# Changing a minibinder against a DUF4258 domain-containing protein

The surface that this minibinder covered combined a helical stretch with neighbouring strands and loops, and mixed nonpolar side chains with polar and charged ones. It belonged to a DUF4258 domain-containing protein from Chloroflexota. None of these binders was made or assayed, and all structures and binding effects are predictions.

Target sequence: MPADRRIVFTEYARMRMHQRDIGEGEARVALAASSSRHRRRKDGRSEVTERFGRRTLLVVYRYGGQTITVINAMWK

Starting binder, 70 residues: GEEEELRELLKMVALQKTLAGQINFAEIMIEITREAAEMSKKVGDMKRYKKFKRHLALYKKILRRLKAKQ

A model of the two together, with the target as the first chain:
Amino acid sequence: MPADRRIVFTEYARMRMHQRDIGEGEARVALAASSSRHRRRKDGRSEVTERFGRRTLLVVYRYGGQTITVINAMWK
Amino acid sequence: GEEEELRELLKMVALQKTLAGQINFAEIMIEITREAAEMSKKVGDMKRYKKFKRHLALYKKILRRLKAKQ
């Protein structure tokens, strides 16, 4: 499963994205944003923001074990 | 321009501390950027689509340069 090994969504992230009407495509666009939109949190996780029309998507992720893991996503 | 975009992508890769980490991250970013470009095209966001296509080409150049250092 090479494609799944690179980018994964936790079960929690999938649940919250479904509840919040956030597509995986939107999360990928946010992850592809410029470095200035990414920041490292104190707990070792990272955040990225990206604007979609009038709303801003926040994606919480971590990078480790050769994988980006999306932990959460929400509209701001 | 292209020089500024390359600088931005190099900053993303530089978040990793080791060459092996930088190579793996560049490979992931190539996949994410390809997918982001296709999503942008699907929804009609052609400005993002064109940007991601440029970024995709730049990440591939960065990856080749990193692998040459191995």
């Amino acid at each position: 499963m090479p494609a799944d090994r690179r980018i994964v969504f936790t079960e929690y992230a999938r649940m919250r994205m479904h509840q919040r009407d956030i597509g995986e495509g939107e999360a990928r666009v946010a992850l592809a944003a410029s470095s200035s939109r990414h920041r490292r949190r104190k707990d070792g996780r990272s955040e990225v923001t990206e604007r979609f029309g009038r709303r801003t998507l926040l994606v919480v992720y971590r990078y480790g074990g050769q994988t980006i893991t999306v932990i959460n996503a929400m509209w701001k | 321009g292209e020089e500024e975009e390359l600088r931005e992508l190099l900053k993303m890769v530089a978040l990793q501390k080791t060459l092996a980490g930088q190579i793996n991250f560049a490979e992931i970013m190539i996949e994410i950027t390809r997918e982001a470009a296709e999503m942008s095209k699907k929804v009609g966001d052609m400005k993002r689509y064109k940007k991601f296509k440029r970024h995709l080409a730049l990440y591939k150049k960065i990856l080749r340069r990193l692998k040459a250092k191995q």

The binder's second helix ran from target Y63 and Q66, past I7, L31 and A32, to G25, R28 and V29. Its first helix met target S35 and H38, and its third reached V29, A32 and E50. Each variant was compared with the baseline, the best design up to that point. Changes always refer to binder residues.

## E27P and I32F

Both changes lay in the second helix, where E27 had no steady partner and I32 rested against target I7, L31 and A32. The result was a large predicted loss. F32 traded target A32 for I68, P27 grazed target R6, and binder N24 lost its hydrogen bond to target Y63. Proline may have distorted the helix, or the ring may have fitted poorly.

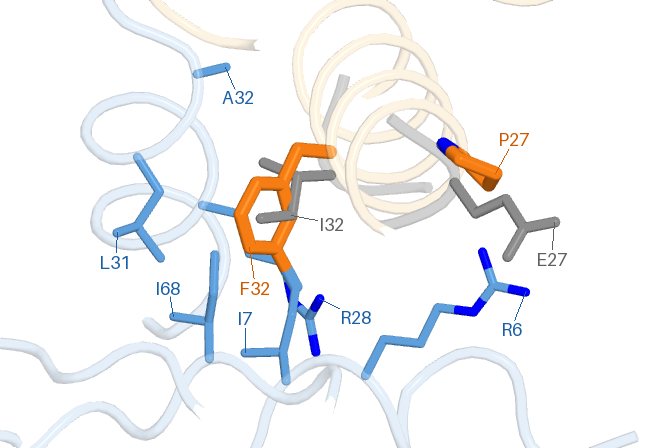
I32F and E27P near target R6, I7, L31, A32 and I68, with old side chains gray, new ones orange and target residues blue. The close-ups each come from a single predicted structure, whose polar contacts are dashed; only those that persist from model to model count as bonds in the text.

## I32L and A36L

This variant again replaced I32, along with A36, which touched target V29 one turn later. It was predicted to bind far more weakly, and could not be placed reliably on the target. Leucine branches differently from isoleucine and is much larger than alanine, so either change could have spoiled a close fit.

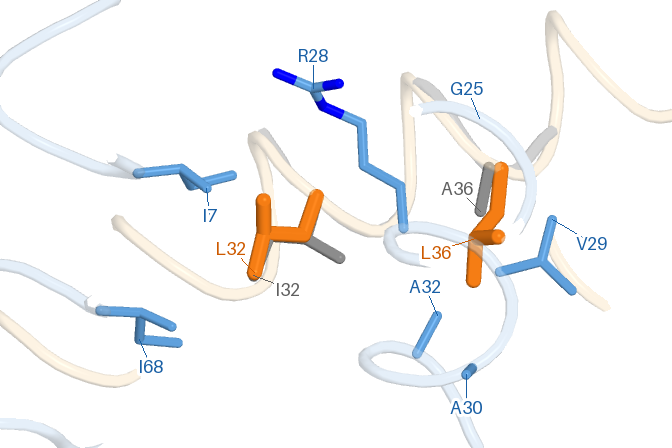
I32L and A36L laid onto the baseline's pose, near target I7, R28, V29 and A32.

## N24W

N24, in the second helix, hydrogen-bonded to target Y63 and touched Q66. Tryptophan here was expected to hurt. It lay against target Y63, Q66 and T67 and bonded to the Q66 backbone, but binder Q16 and I28 both lost contact with Y63. The large ring may have won its contacts at its neighbours' expense.

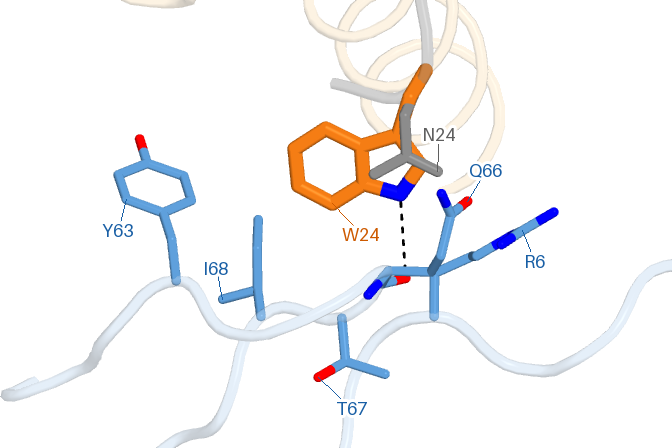
N24W beside target Y63, Q66 and T67.

## M12I and S40A

M12, in the first helix, leaned on target S35 and H38, while S40, in the second, only brushed target V29. Changing both brought a large predicted loss and left the binding arrangement uncertain. Isoleucine's branch near the backbone may have suited the site less than flexible methionine, though S40A could also have been responsible.

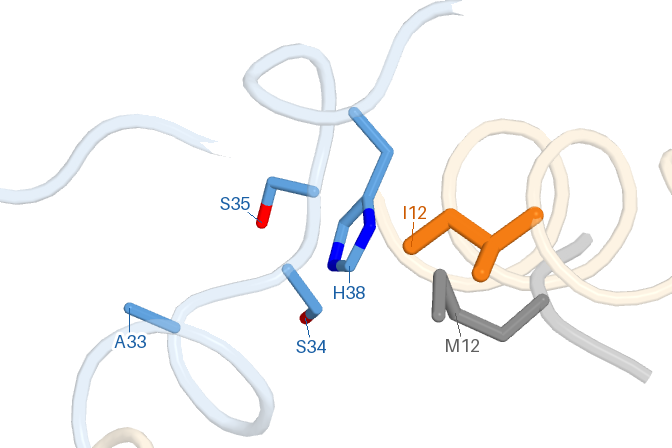
M12I near target S35 and H38.

## E27D and F52W

E27 had no lasting contact, whereas F52, in the third helix, covered target V29 and A32. Predicted binding fell sharply with the pair, and no dependable model of the complex emerged. Tryptophan may have been too large for this nonpolar patch, but aspartate also favors helices less than glutamate does.

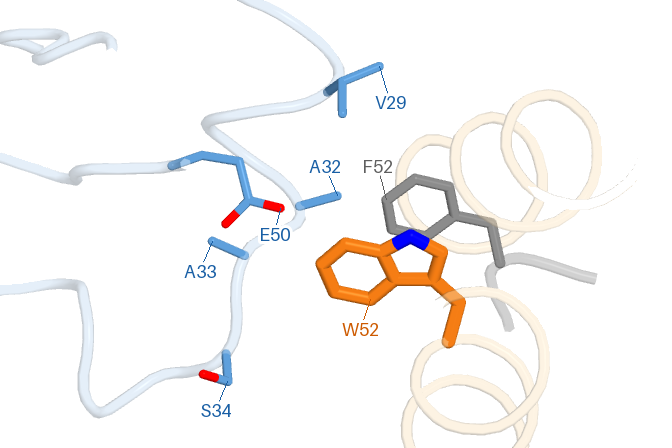
F52W near target V29, A32 and E50.

## E8Y and F52I

Here F52 was replaced together with E8, a first-helix residue hydrogen-bonded to target S35. The changes were expected to hurt badly. The binder's position was again unresolved. Losing either the carboxylate near target S35 or the flat ring over V29 and A32 could account for this.

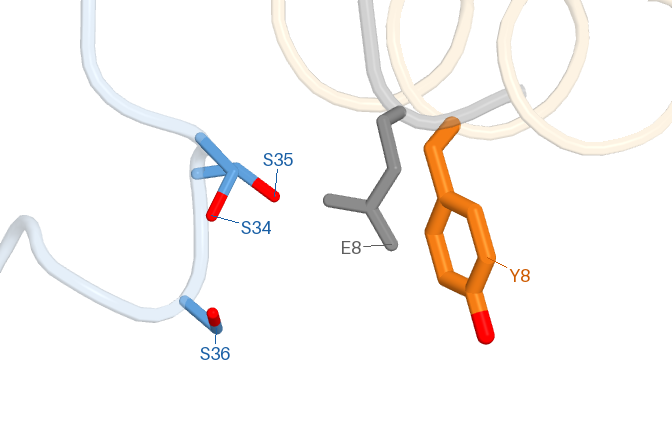
E8Y laid onto the baseline's pose, near target S34, S35 and S36.

## K53I

K53, in the third helix, made no steady contact with the target. Isoleucine left predicted binding about the same. It found no partner either, which probably explains why removing the charge mattered so little. The starting design remained the baseline.

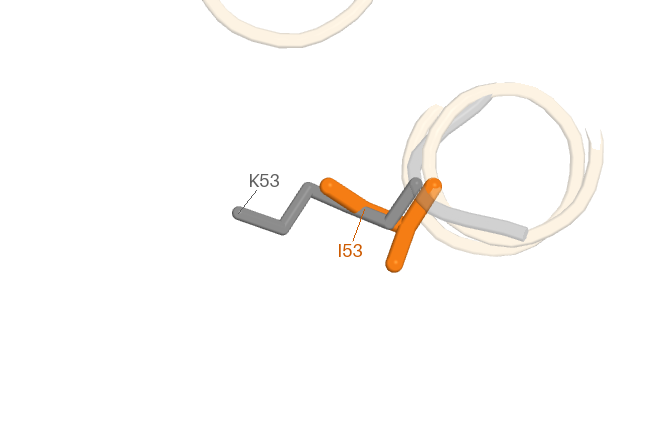
K53I, with no target residue close enough to be drawn.

## Q16F

Q16 sat in the loop after the first helix, against target Y63. The phenylalanine variant was predicted to bind much more weakly. F16 still touched Y63, but binder F25 no longer did. Adding a rigid ring may have disrupted the existing packing around the tyrosine.

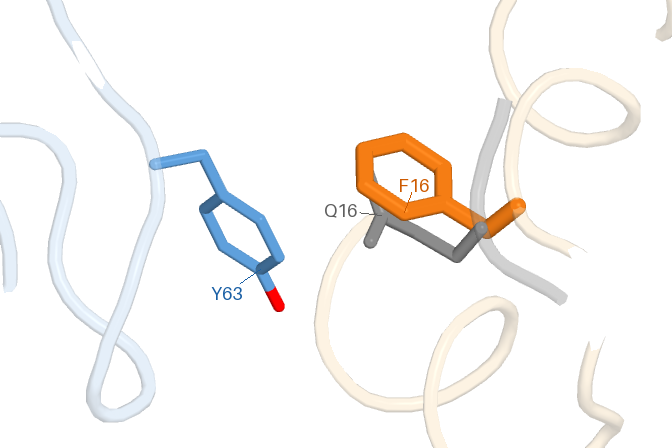
Q16F beside target Y63.

## L15R and N24Y

L15, in the first helix, had no regular partner, and N24 met target Y63 and Q66. Together these changes gave a predicted gain, and the variant became the baseline.

R15 lightly touched target S35, H38, R39 and Y61. Y24 lay against target Q66 without the hydrogen bond to Y63, and binder E31 gained contact with target A3. Either change could have supplied the benefit. Evidently the Y63 hydrogen bond was dispensable, so its loss alone was unlikely to explain N24W.

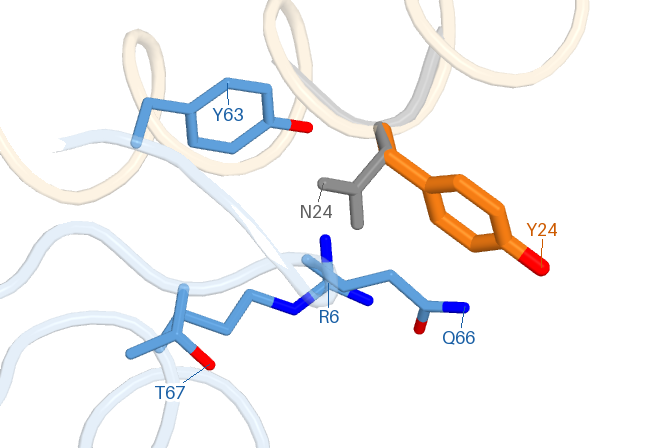
N24Y near target R6, Y63, Q66 and T67.

## E8M

In the new baseline, E8 only skimmed target S34, S35 and S36. Methionine produced a large predicted loss. It still grazed S34 and S35, while binder M39, far along the interface, lost target G25. These small shifts did not explain the size of the effect, although glutamate's charge may have suited a target rich in arginine.

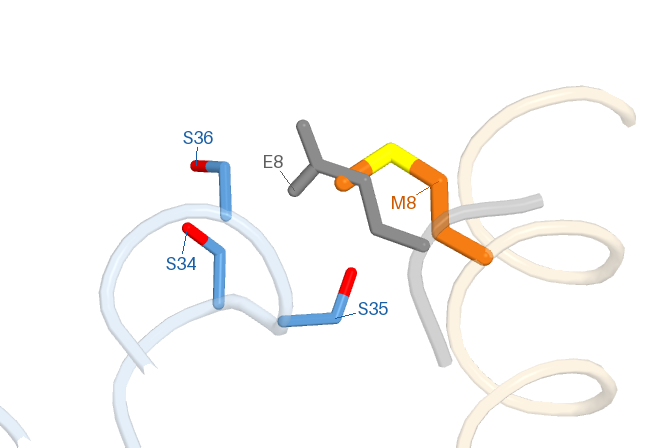
E8M near target S34, S35 and S36.

## M12L

M12 still rested on target S35 and H38. With leucine, predicted binding was essentially unchanged. L12 kept both contacts, while the backbone of binder G21 gained a hydrogen bond to target Y63 and binder I28 lost target Q66. Leucine apparently filled the same role as methionine, and the baseline kept M12.

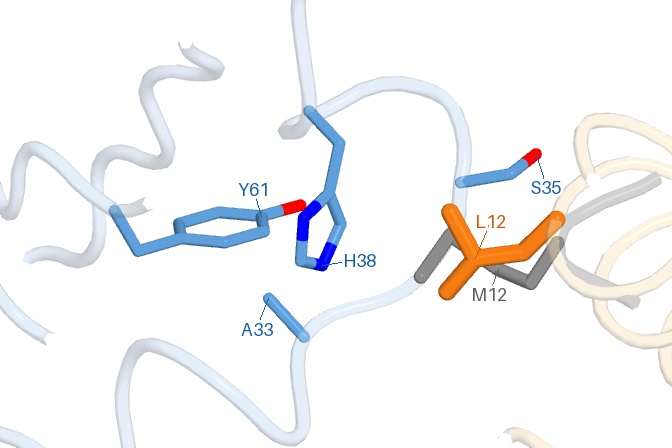
M12L near target S35, H38 and Y61.

## Y24D and E35L

In the second helix, Y24 lay against target Q66, and E35 both touched target R28 and formed a salt bridge with it. The variant was predicted to bind more tightly, so both changes were carried forward.

D24 kept the Q66 contact and added a hydrogen bond to it. L35 stayed against R28, whose long side chain offers nonpolar surface as well as charge. The new bond or the leucine packing may have helped, but neither was examined alone.

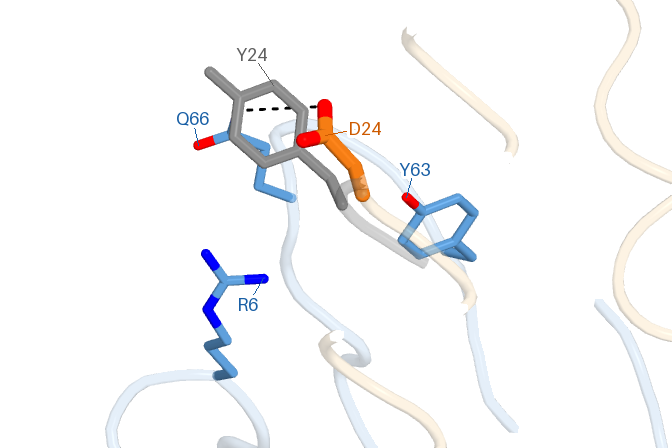
Y24D near target R6, Y63 and Q66.

## M39Q

M39, further along the second helix, covered target G25 and V29. Glutamine was expected to help, and it joined the baseline. Q39 touched the same residues, so the contacts did not explain the predicted gain. An amide of similar length may have been better suited to a partly exposed edge.

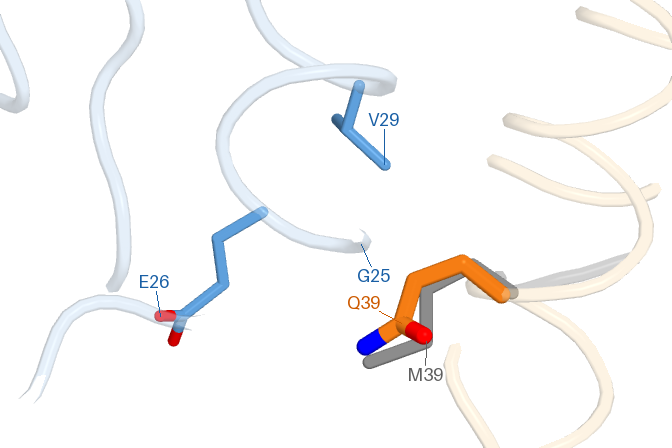
M39Q near target G25, E26 and V29.

## R15Y and A36M

By now R15 hydrogen-bonded to the target's S35 side chain and to the backbone of S35 and H38, while A36 still touched target V29. A large predicted loss followed the two changes, with no trustworthy placement of the binder. Tyrosine could not reproduce arginine's bonding pattern, and methionine may have crowded V29. As with A36L, the effect of enlarging position 36 was not isolated.

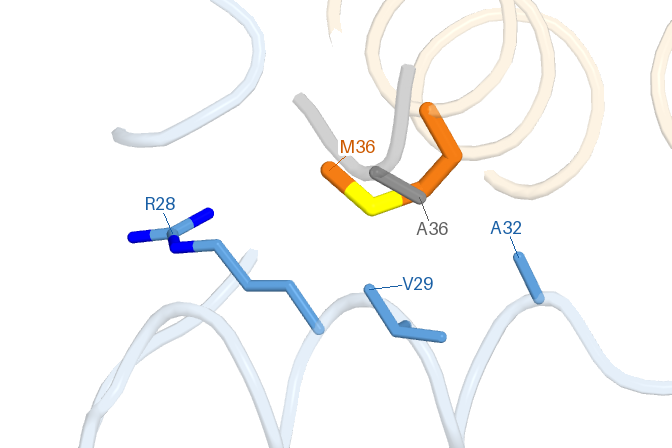
A36M near target R28, V29 and A32.

## T33F

T33, in the second helix, made only glancing contact with target A32. Phenylalanine was predicted to weaken binding. F33 settled against A32 and binder I32 gained target I68, but binder M12 lost target H38 and binder Q16 lost target Y63. The added bulk may have shifted the binder, improving local contact while loosening it elsewhere.

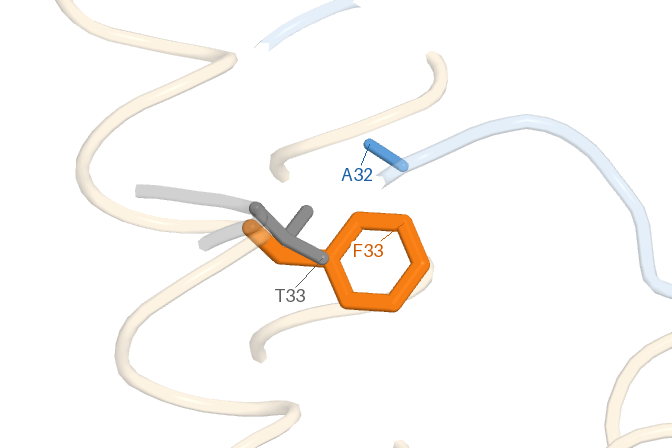
T33F beside target A32.

## R15L

This change removed R15, with its hydrogen bonds to target S35 and H38, and restored the original leucine. There was no clear predicted gain or loss. L15 made no steady contact, and binder I28 picked up target T67. The arginine's bonds therefore seemed to add little, perhaps because water could supply similar ones. That cast more suspicion on A36M in the R15Y variant, though tyrosine might have caused trouble of its own. The baseline kept R15.

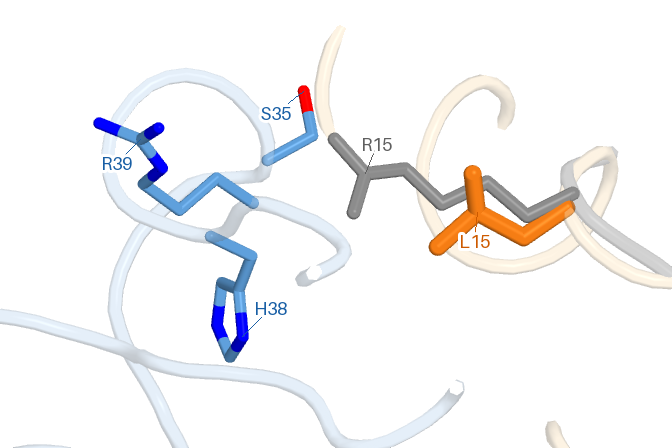
R15L near target S35, H38 and R39.

## The final design

The best design came from the M39Q variant and differed from the start by L15R, N24D, E35L and M39Q. It was predicted to bind far more tightly than the starting binder, and its interface was modelled with confidence.

Final sequence: GEEEELRELLKMVARQKTLAGQIDFAEIMIEITRLAAEQSKKVGDMKRYKKFKRHLALYKKILRRLKAKQ

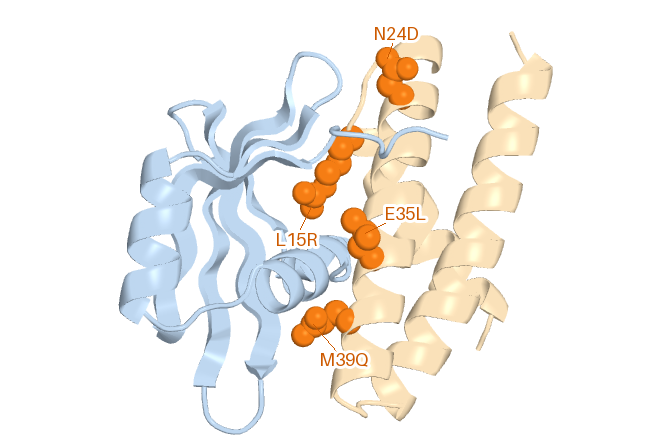
The whole final complex, with the target pale blue, the binder pale orange and side chains that differ from the start as orange spheres.

## What the predictions favor for this target

The predictions favored a close-fitting nonpolar centre: binder I32 against target I7, L31 and A32, a small alanine at binder position 36 against target V29, and binder F52 over target V29 and A32. Every variant altering these positions gave a large predicted loss, though each carried a second change.

Around target Y63, they favored keeping binder Q16, F25 and I28 in contact. Binder E27 formed a salt bridge with target R6 in the final model, and binder R48 formed one with target E50, though neither was tested alone.

The predicted gains came around this centre. Aspartate at binder position 24, facing target Q66, was favored together with leucine at 35, against target R28. Glutamine at 39, over target G25 and V29, was favored on its own. Near target S35 and H38, the binder fared best with glutamate at 8, while accepting methionine or leucine at 12 and arginine or leucine at 15.

The predictions argued against phenylalanine at binder position 16 or 33 and tryptophan at 24. Each of these rings touched the target, but came with lost contacts elsewhere in the interface.